The target is 8-oxo-dGTP diphosphatase from Roseburia sp. 1XD42-69.

Target sequence: MRMGKKREITDIFDANCKRTGKTLVRGEKPKEGEYLMAAAAIVRVKESYLVTKRSPRKSMAGKWEFPGGGSRTGEEPIETLRRELEEETGIVVCSHQATFLRQVYYDKFHLLMQVFLVESNAKREDLKLQEEEVCDAMFVNHRELAQLYSHMTDIDKQIYTEAVSPMLLDGLQ

Starting minibinder: SEKEKKELKEKLYKALKKILDAQRKGKMKEAEFKKLIKELIKLLEELIEYEANKERIKKKLEKAKKEDDFGGRIVLAMELLF

The predicted pose of the binder on its target:
Amino acid sequence: MRMGKKREITDIFDANCKRTGKTLVRGEKPKEGEYLMAAAAIVRVKESYLVTKRSPRKSMAGKWEFPGGGSRTGEEPIETLRRELEEETGIVVCSHQATFLRQVYYDKFHLLMQVFLVESNAKREDLKLQEEEVCDAMFVNHRELAQLYSHMTDIDKQIYTEAVSPMLLDGLQ
Amino acid sequence: SEKEKKELKEKLYKALKKILDAQRKGKMKEAEFKKLIKELIKLLEELIEYEANKERIKKKLEKAKKEDDFGGRIVLAMELLF
């Protein structure tokens, strides 16, 4: 298999996250009224959450993010989630370990981000990081996560605000 | 003083809950939403005085206010609730 992913194809969705029947080569911009689908994993191990650090060679190098990425043609959100999580971190999960939290719409990229809570027993030493994408990973508690906010990408800041913070707030009681 | 801190945290929780619910639904009038944000900021300022790192947190809050950074204010609220 070739390294370097040219010609990955993804489905184009409408505003209701329904497939239009059209496809797009990754890297091309969707037209007005057209959307891309991606998934992000909020991996929880007890009271800690997984964050990954972007590779030095990528845009936004050194920023922290939740594992995830864009869909491929034919993928449902859970399939995108499981594939990207395994590729980036080596974490393998069954669908029952993932709970859909919500969709986060990132307007700048026409992106319908499907955010899942993932329950896992993974340990830092067991991770297999995809070096082209990820240069570091941490499991952080909720206070450390809030402190990392300023070091997140804009997309992940929005994921924190719209999906993660409400989840944490509901757990405070 | 610990009782006062607890009461402020309960108020912060309630204010934050209202703000996040309003943001998700997008139906609240702009004036009402701005009023909730002002209430959140006031609660943050009061709770910051109980923090050992209050000068660092004050700087973060002032930056979020200057930039009108909604997410920055939310994350500070989350930080102070714990």

All complexes here are modeled, and the binding outcomes are predictions from them, not measurements.

The first mutant changes phenylalanine 82 to valine at the binder's C-terminus, where the ring lies against the target's His142 and Leu172. Predicted binding improves, and the edit is kept. Val82 touches target His142 and Arg143. That arginine also gains a salt bridge to binder Glu51 and a backbone hydrogen bond with binder Glu79, while binder Met78 reaches target Leu169. The smaller side chain probably lets this end of the binder settle closer.

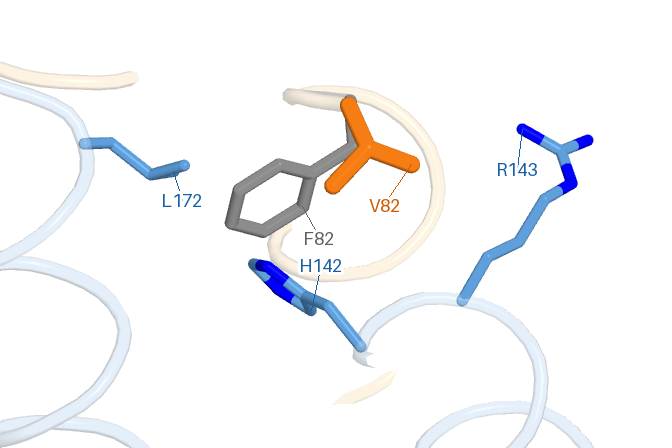
Phenylalanine 82 to valine, with the old side chain in gray, the new one in orange, and target His142, Arg143 and Leu172 in blue. These views use one predicted model apiece and draw its polar contacts as dashes; a bond that most other predictions lack is treated as absent in the text.

On that background, leucine 20 to arginine replaces a helix 1 residue resting on target Ser165 and Pro166. The complex is predicted to be weaker, so leucine stays. Arg20 touches target Pro166 and Leu169, and both it and binder Arg24 pair with target Asp170. However, binder Lys17 loses its salt bridge to that aspartate, and binder Glu51 loses its own to target Arg143. The added charge seems to compete with an existing pairing.

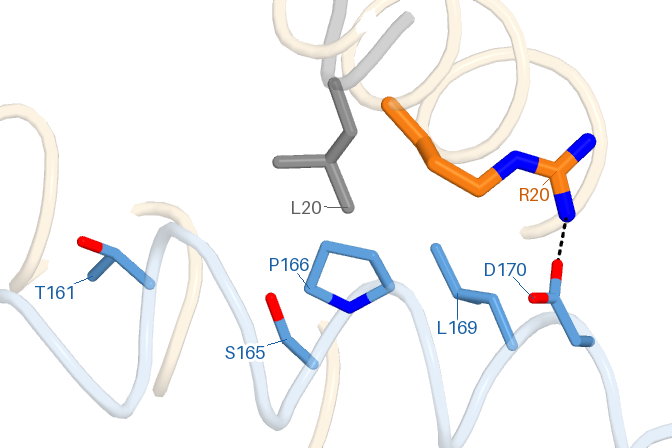
Leucine 20 to arginine, with target Thr161, Ser165, Pro166, Leu169 and Asp170.

Tyrosine 13 to asparagine, also in helix 1, removes a ring that contacts target Leu169 and Gln173 and hydrogen bonds to the latter. Modeled binding deteriorates sharply versus the best design so far. Asn13 retains only the Leu169 contact, the salt bridges from binder Lys17 and Glu51 disappear, and binder Phe70 leaves target Thr161. Asparagine may be too short to support this edge of the interface.

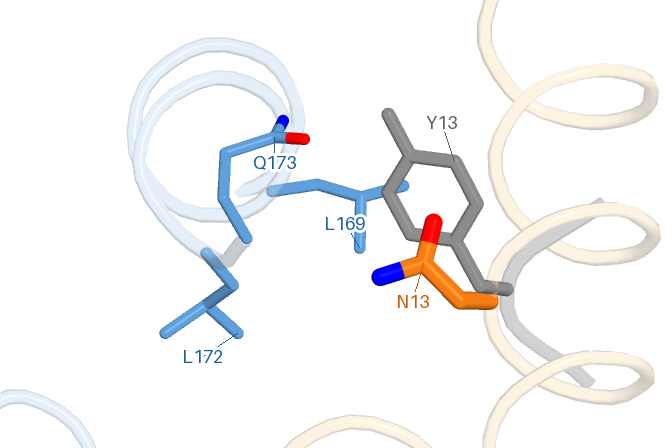
Tyrosine 13 to asparagine, beside target Leu169, Leu172 and Gln173.

Lysine 17 to glutamine alters the helix 1 partner in the salt bridge with target Asp170. This edit is expected to weaken binding and is dropped. Gln17 leans on target Leu169 instead, which apparently cannot make up for the missing charge pair.

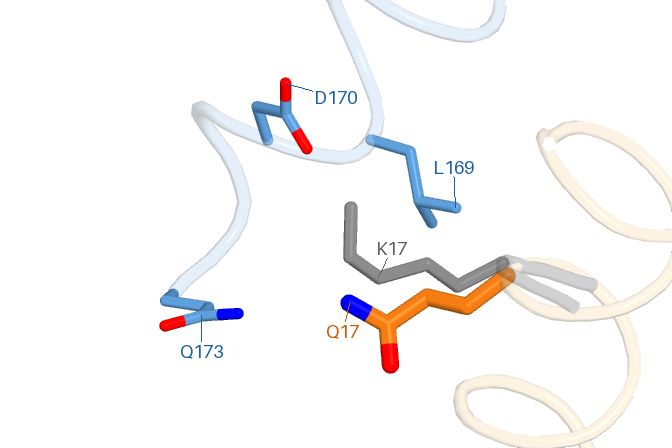
Lysine 17 to glutamine, near target Leu169, Asp170 and Gln173.

In helix 4, leucine 81 to isoleucine reshapes a side chain that sits against target Leu172. Predicted binding is reduced. Ile81 still meets Leu172, but binder Val82 shifts from target Arg143 onto that same leucine. Branching closer to the backbone may disturb how the end of the helix fits.

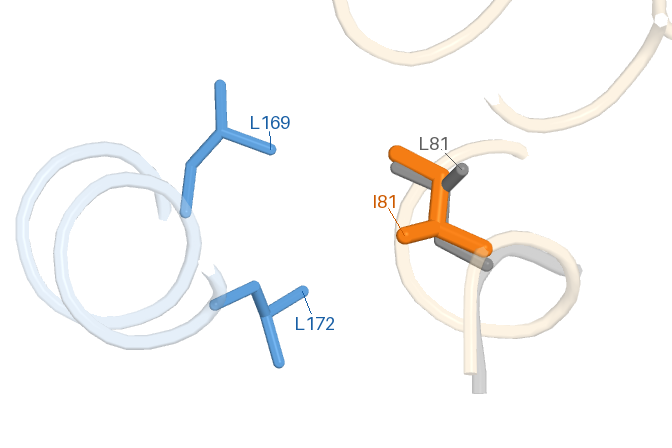
Leucine 81 to isoleucine, with target Leu169 and Leu172.

Valine 75 to leucine enlarges a helix 4 residue nestled among target Ala146, Tyr149 and Tyr160. The complex is predicted to be much weaker. The model cannot place this mutant reliably, so there are no new contacts to read. A reasonable guess is that the site has no room for a longer side chain.

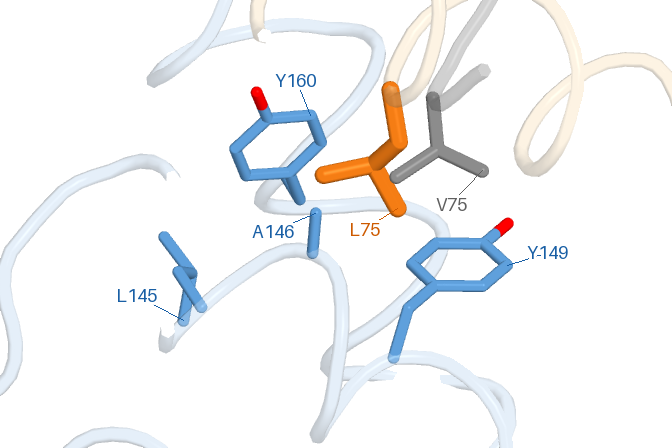
Valine 75 to leucine, with target Leu145, Ala146, Tyr149 and Tyr160.

Leucine 16 to asparagine puts an amide where helix 1 meets target Leu169. Computed binding falls far below the best design so far. Asn16 still touches Leu169, while binder Glu51 loses its salt bridge to target Arg143. The likely cost is pressing a polar group against a hydrocarbon side chain that offers it no hydrogen bond.

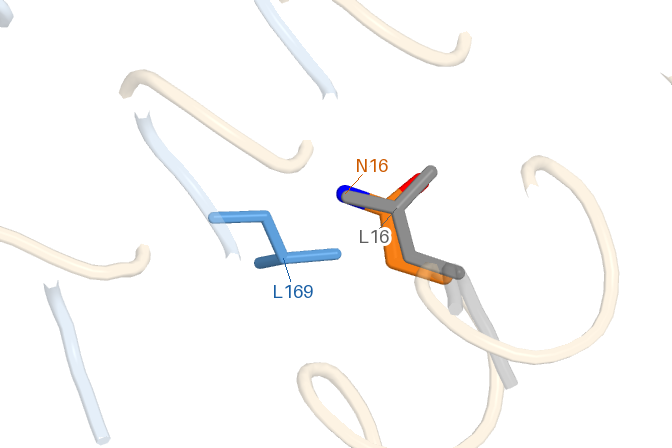
Leucine 16 to asparagine, next to target Leu169.

Leucine 81 to phenylalanine brings an aromatic ring to the helix 4 contact with target Leu172. The edit is expected to make binding much weaker. Phe81 keeps that contact, but binder Phe70 comes off target Thr161 and binder Val82 comes off target Arg143. Together with the isoleucine result, this suggests that leucine's shape matters as well as its hydrophobicity.

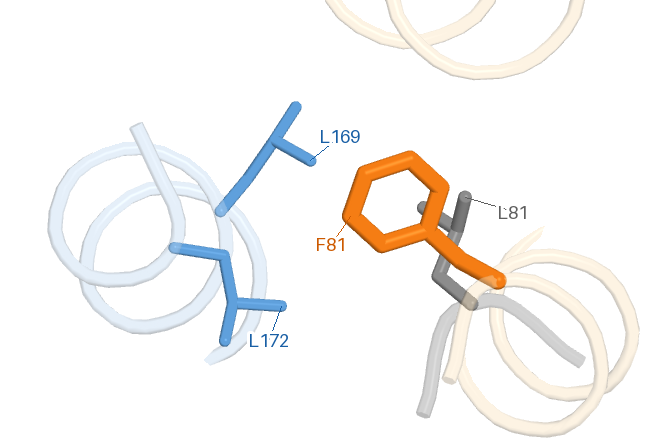
Leucine 81 to phenylalanine, beside target Leu169 and Leu172.

Glycine 71 to isoleucine adds a side chain where helix 4 only grazes target Tyr149 and Thr161. Predicted binding is greatly reduced. Ile71 contacts both residues, and binder Glu79 reaches target Gln147. In exchange, binder Phe70 and Met78 lose target Thr161 and Leu169 respectively, and the backbone hydrogen bond between binder Glu79 and target Arg143 breaks. The added bulk probably wedges the helix out of position.

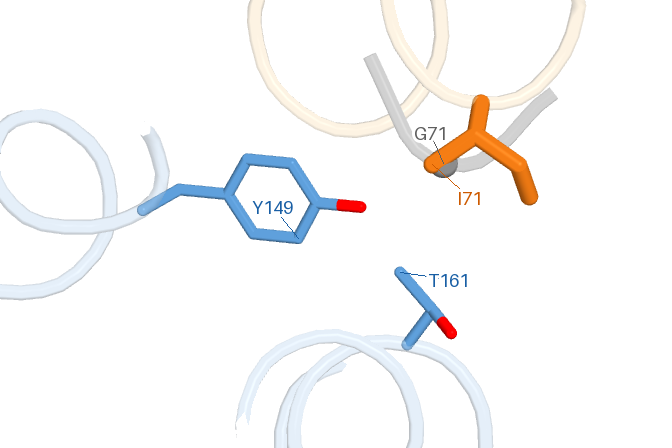
Glycine 71 to isoleucine, with target Tyr149 and Thr161.

Lysine 17 to valine swaps the binder's salt bridge partner for target Asp170 with a small hydrophobic residue. The modeled complex is weaker. Like glutamine, Val17 touches target Leu169 but cannot pair with the aspartate, which again points to the positive charge as the useful feature.

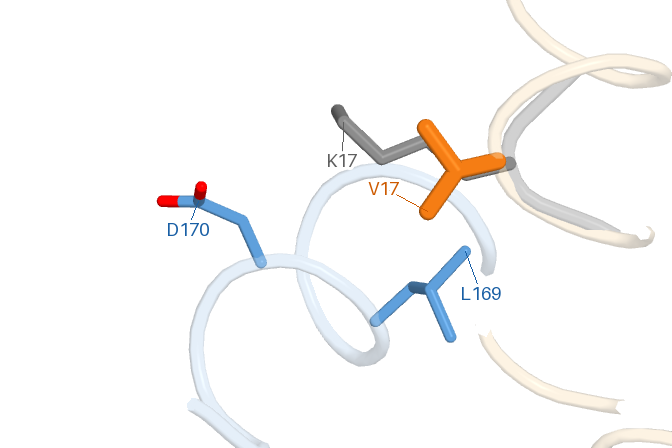
Lysine 17 to valine, near target Leu169 and Asp170.

Leucine 16 to phenylalanine enlarges the helix 1 side chain lying on target Leu169. Predicted binding deteriorates steeply versus the best design so far. Phe16 holds that contact and binder Val82 gains target Leu172, but the binder loses the Glu51 salt bridge and Glu79 packing at target Arg143, along with the Phe70 contact at target Thr161. Given the asparagine result, this position appears to need a nonpolar residue of about leucine's size.

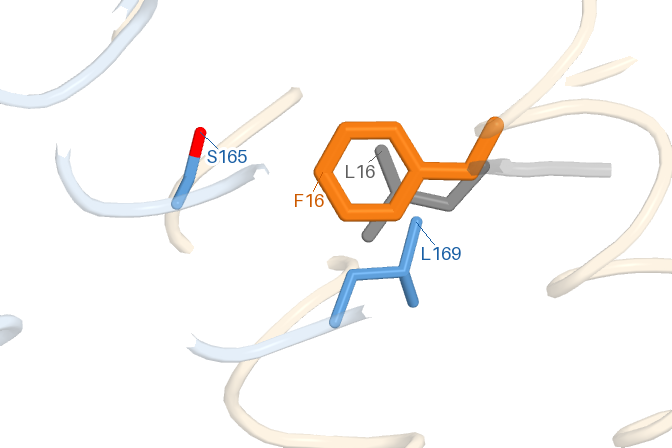
Leucine 16 to phenylalanine, with target Ser165 and Leu169.

Valine 75 to alanine trims the helix 4 residue facing target Ala146, Tyr149 and Tyr160. This edit is expected to tighten binding, and it is carried forward alongside Val82. Ala75 itself touches only Tyr149, but that tyrosine now hydrogen bonds with binder Asp69 and the backbone of binder Gly72, while binder Glu79 meets target Gln147. Less bulk probably lets helix 4 lie closer, which would also explain the leucine result here.

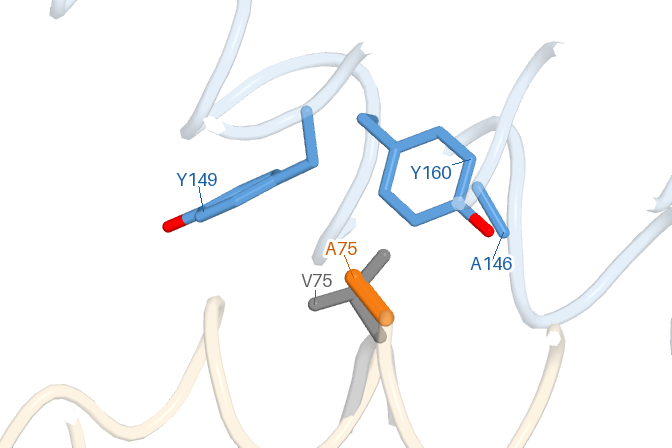
Valine 75 to alanine, among target Ala146, Tyr149 and Tyr160.

With both edits in place, valine 82 to alanine shortens the terminal residue, which now contacts target His142, Arg143 and Leu172. Predicted binding is essentially unchanged, so valine stays. Ala82 keeps the first two contacts and gives up Leu172, suggesting that this contact adds little and that either small residue fits.

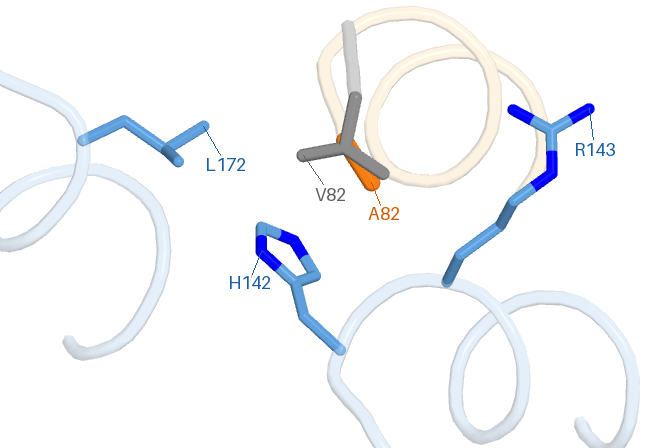
Valine 82 to alanine, with target His142, Arg143 and Leu172.

Leucine 20 to tyrosine places a ring where helix 1 rests on target Pro166. The complex is predicted to be about as tight, and the edit is not kept. Tyr20 contacts target Pro166 and Leu169 and hydrogen bonds to target Ser165 and the Thr161 backbone. Those bonds may only repay the cost of taking the polar groups out of water.

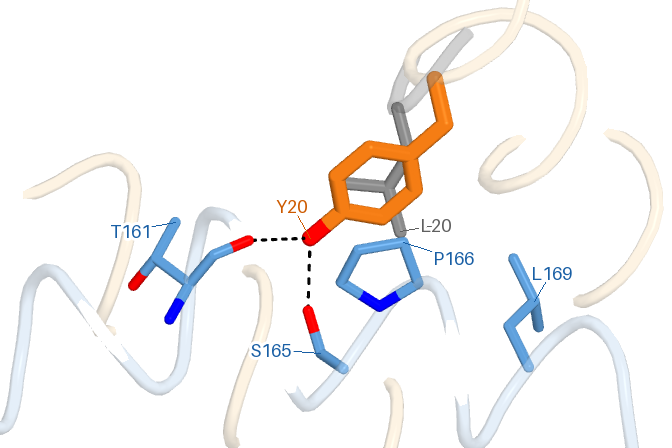
Leucine 20 to tyrosine, beside target Thr161, Ser165, Pro166 and Leu169.

Isoleucine 57 to tyrosine changes a helix 3 residue with no consistent target contact. Modeled binding holds steady versus the best design so far, which keeps its isoleucine. Tyr57 hydrogen bonds to target Arg143 while binder Glu51 loses its salt bridge there, so one interaction seems simply to replace another.

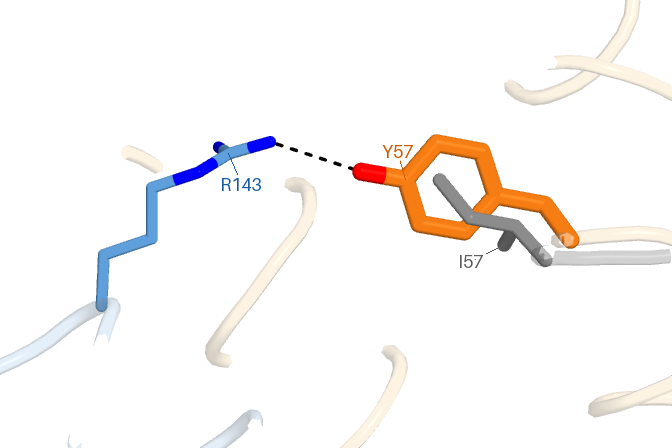
Isoleucine 57 to tyrosine, near target Arg143.

Methionine 28 to lysine puts a charge on a binder loop residue that has no lasting contact with the target. The edit is expected to make little difference to binding and is left out. Lys28 does not engage the target either, which is the likely reason.

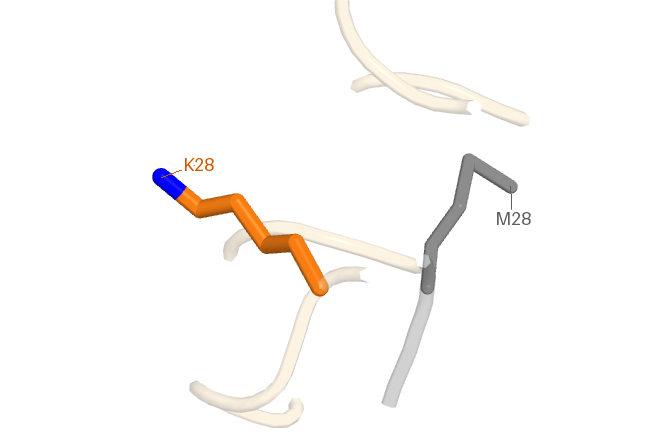
Methionine 28 to lysine, with no target residue close enough to draw.

Tyrosine 13 to arginine replaces the helix 1 ring that lies on target Leu169 and hydrogen bonds to target Gln173. Predicted binding is about the same, and tyrosine stays. Arg13 only brushes those residues, and binder Val82 loses target Leu172, so the contacts do not explain why arginine is tolerated when asparagine is not. Its length may help, but this mutant also carries Ala75, which the asparagine mutant lacks.

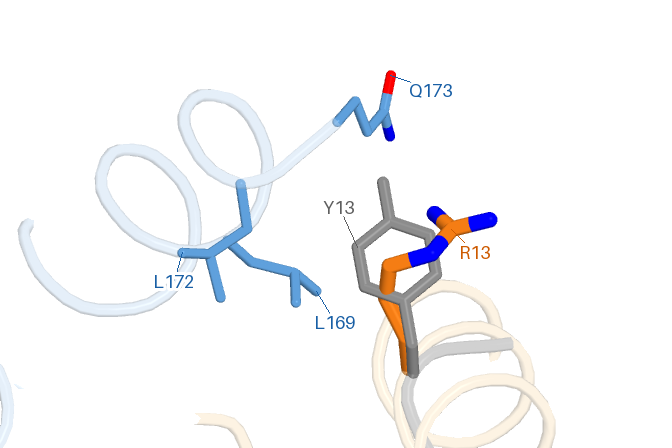
Tyrosine 13 to arginine, with target Leu169, Leu172 and Gln173.

Lysine 17 to arginine changes the helix 1 residue that now touches target Leu169 as well as pairing with target Asp170. The modeled complex is about equally tight, so lysine remains. Arg17 preserves both interactions, consistent with charge mattering more here than the choice of basic residue.

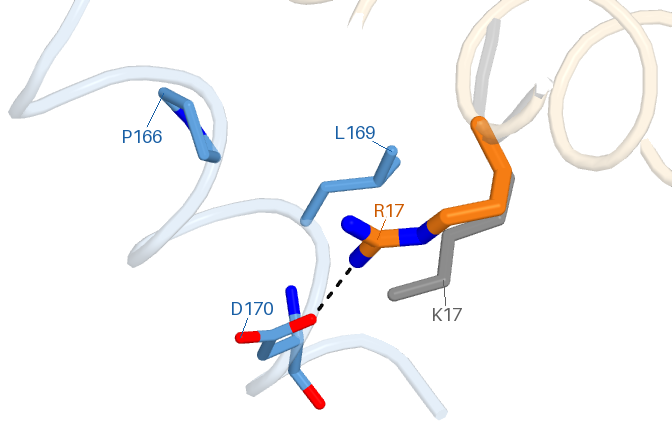
Lysine 17 to arginine, near target Pro166, Leu169 and Asp170.

The best design overall carries phenylalanine 82 to valine and valine 75 to alanine. It is predicted to bind far better than the starting design, and its interface is modeled with confidence.

Final sequence: SEKEKKELKEKLYKALKKILDAQRKGKMKEAEFKKLIKELIKLLEELIEYEANKERIKKKLEKAKKEDDFGGRIALAMELLV

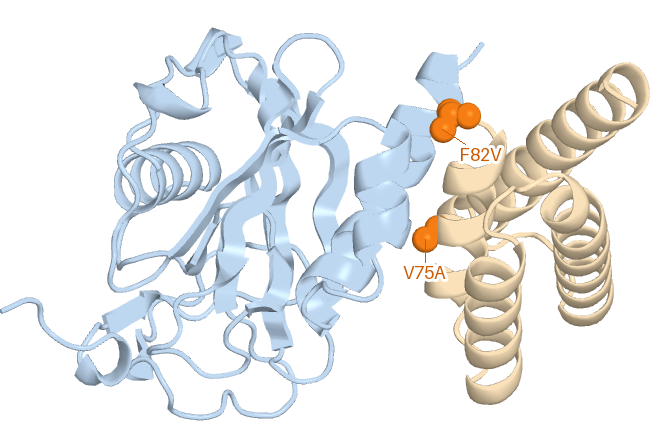
The whole final complex, with the target in pale blue, the binder in pale orange, and the changed side chains, Ala75 and Val82, as orange spheres.

Against this target, the predictions favor a close fit of binder helices 1 and 4, with small residues where helix 4 passes target Tyr149: glycine at 71 and alanine at 75. They also favor valine or alanine at binder position 82, beside target His142 and Arg143. Leucine is preferred at binder positions 16 and 81 to cover target Leu169 and Leu172, and lysine or arginine at 17 to pair with target Asp170. Binder position 13 accepts tyrosine or arginine, and position 20 accepts leucine or tyrosine. In the final model, binder Phe70 and Met78 add packing, Glu51 and Glu79 pair with target Arg143, and binder Asp69 and Gly72 hydrogen bond to target Tyr149, though no mutant tests these positions directly.

The predictions argue against extra bulk at binder positions 71 and 75, phenylalanine at 16, 81 or 82, isoleucine at 81, asparagine at 13 or 16, a neutral residue at 17, and arginine at 20. Judge each edit by the whole interface, because both predicted gains here come from a smaller side chain accompanied by new contacts elsewhere on the binder.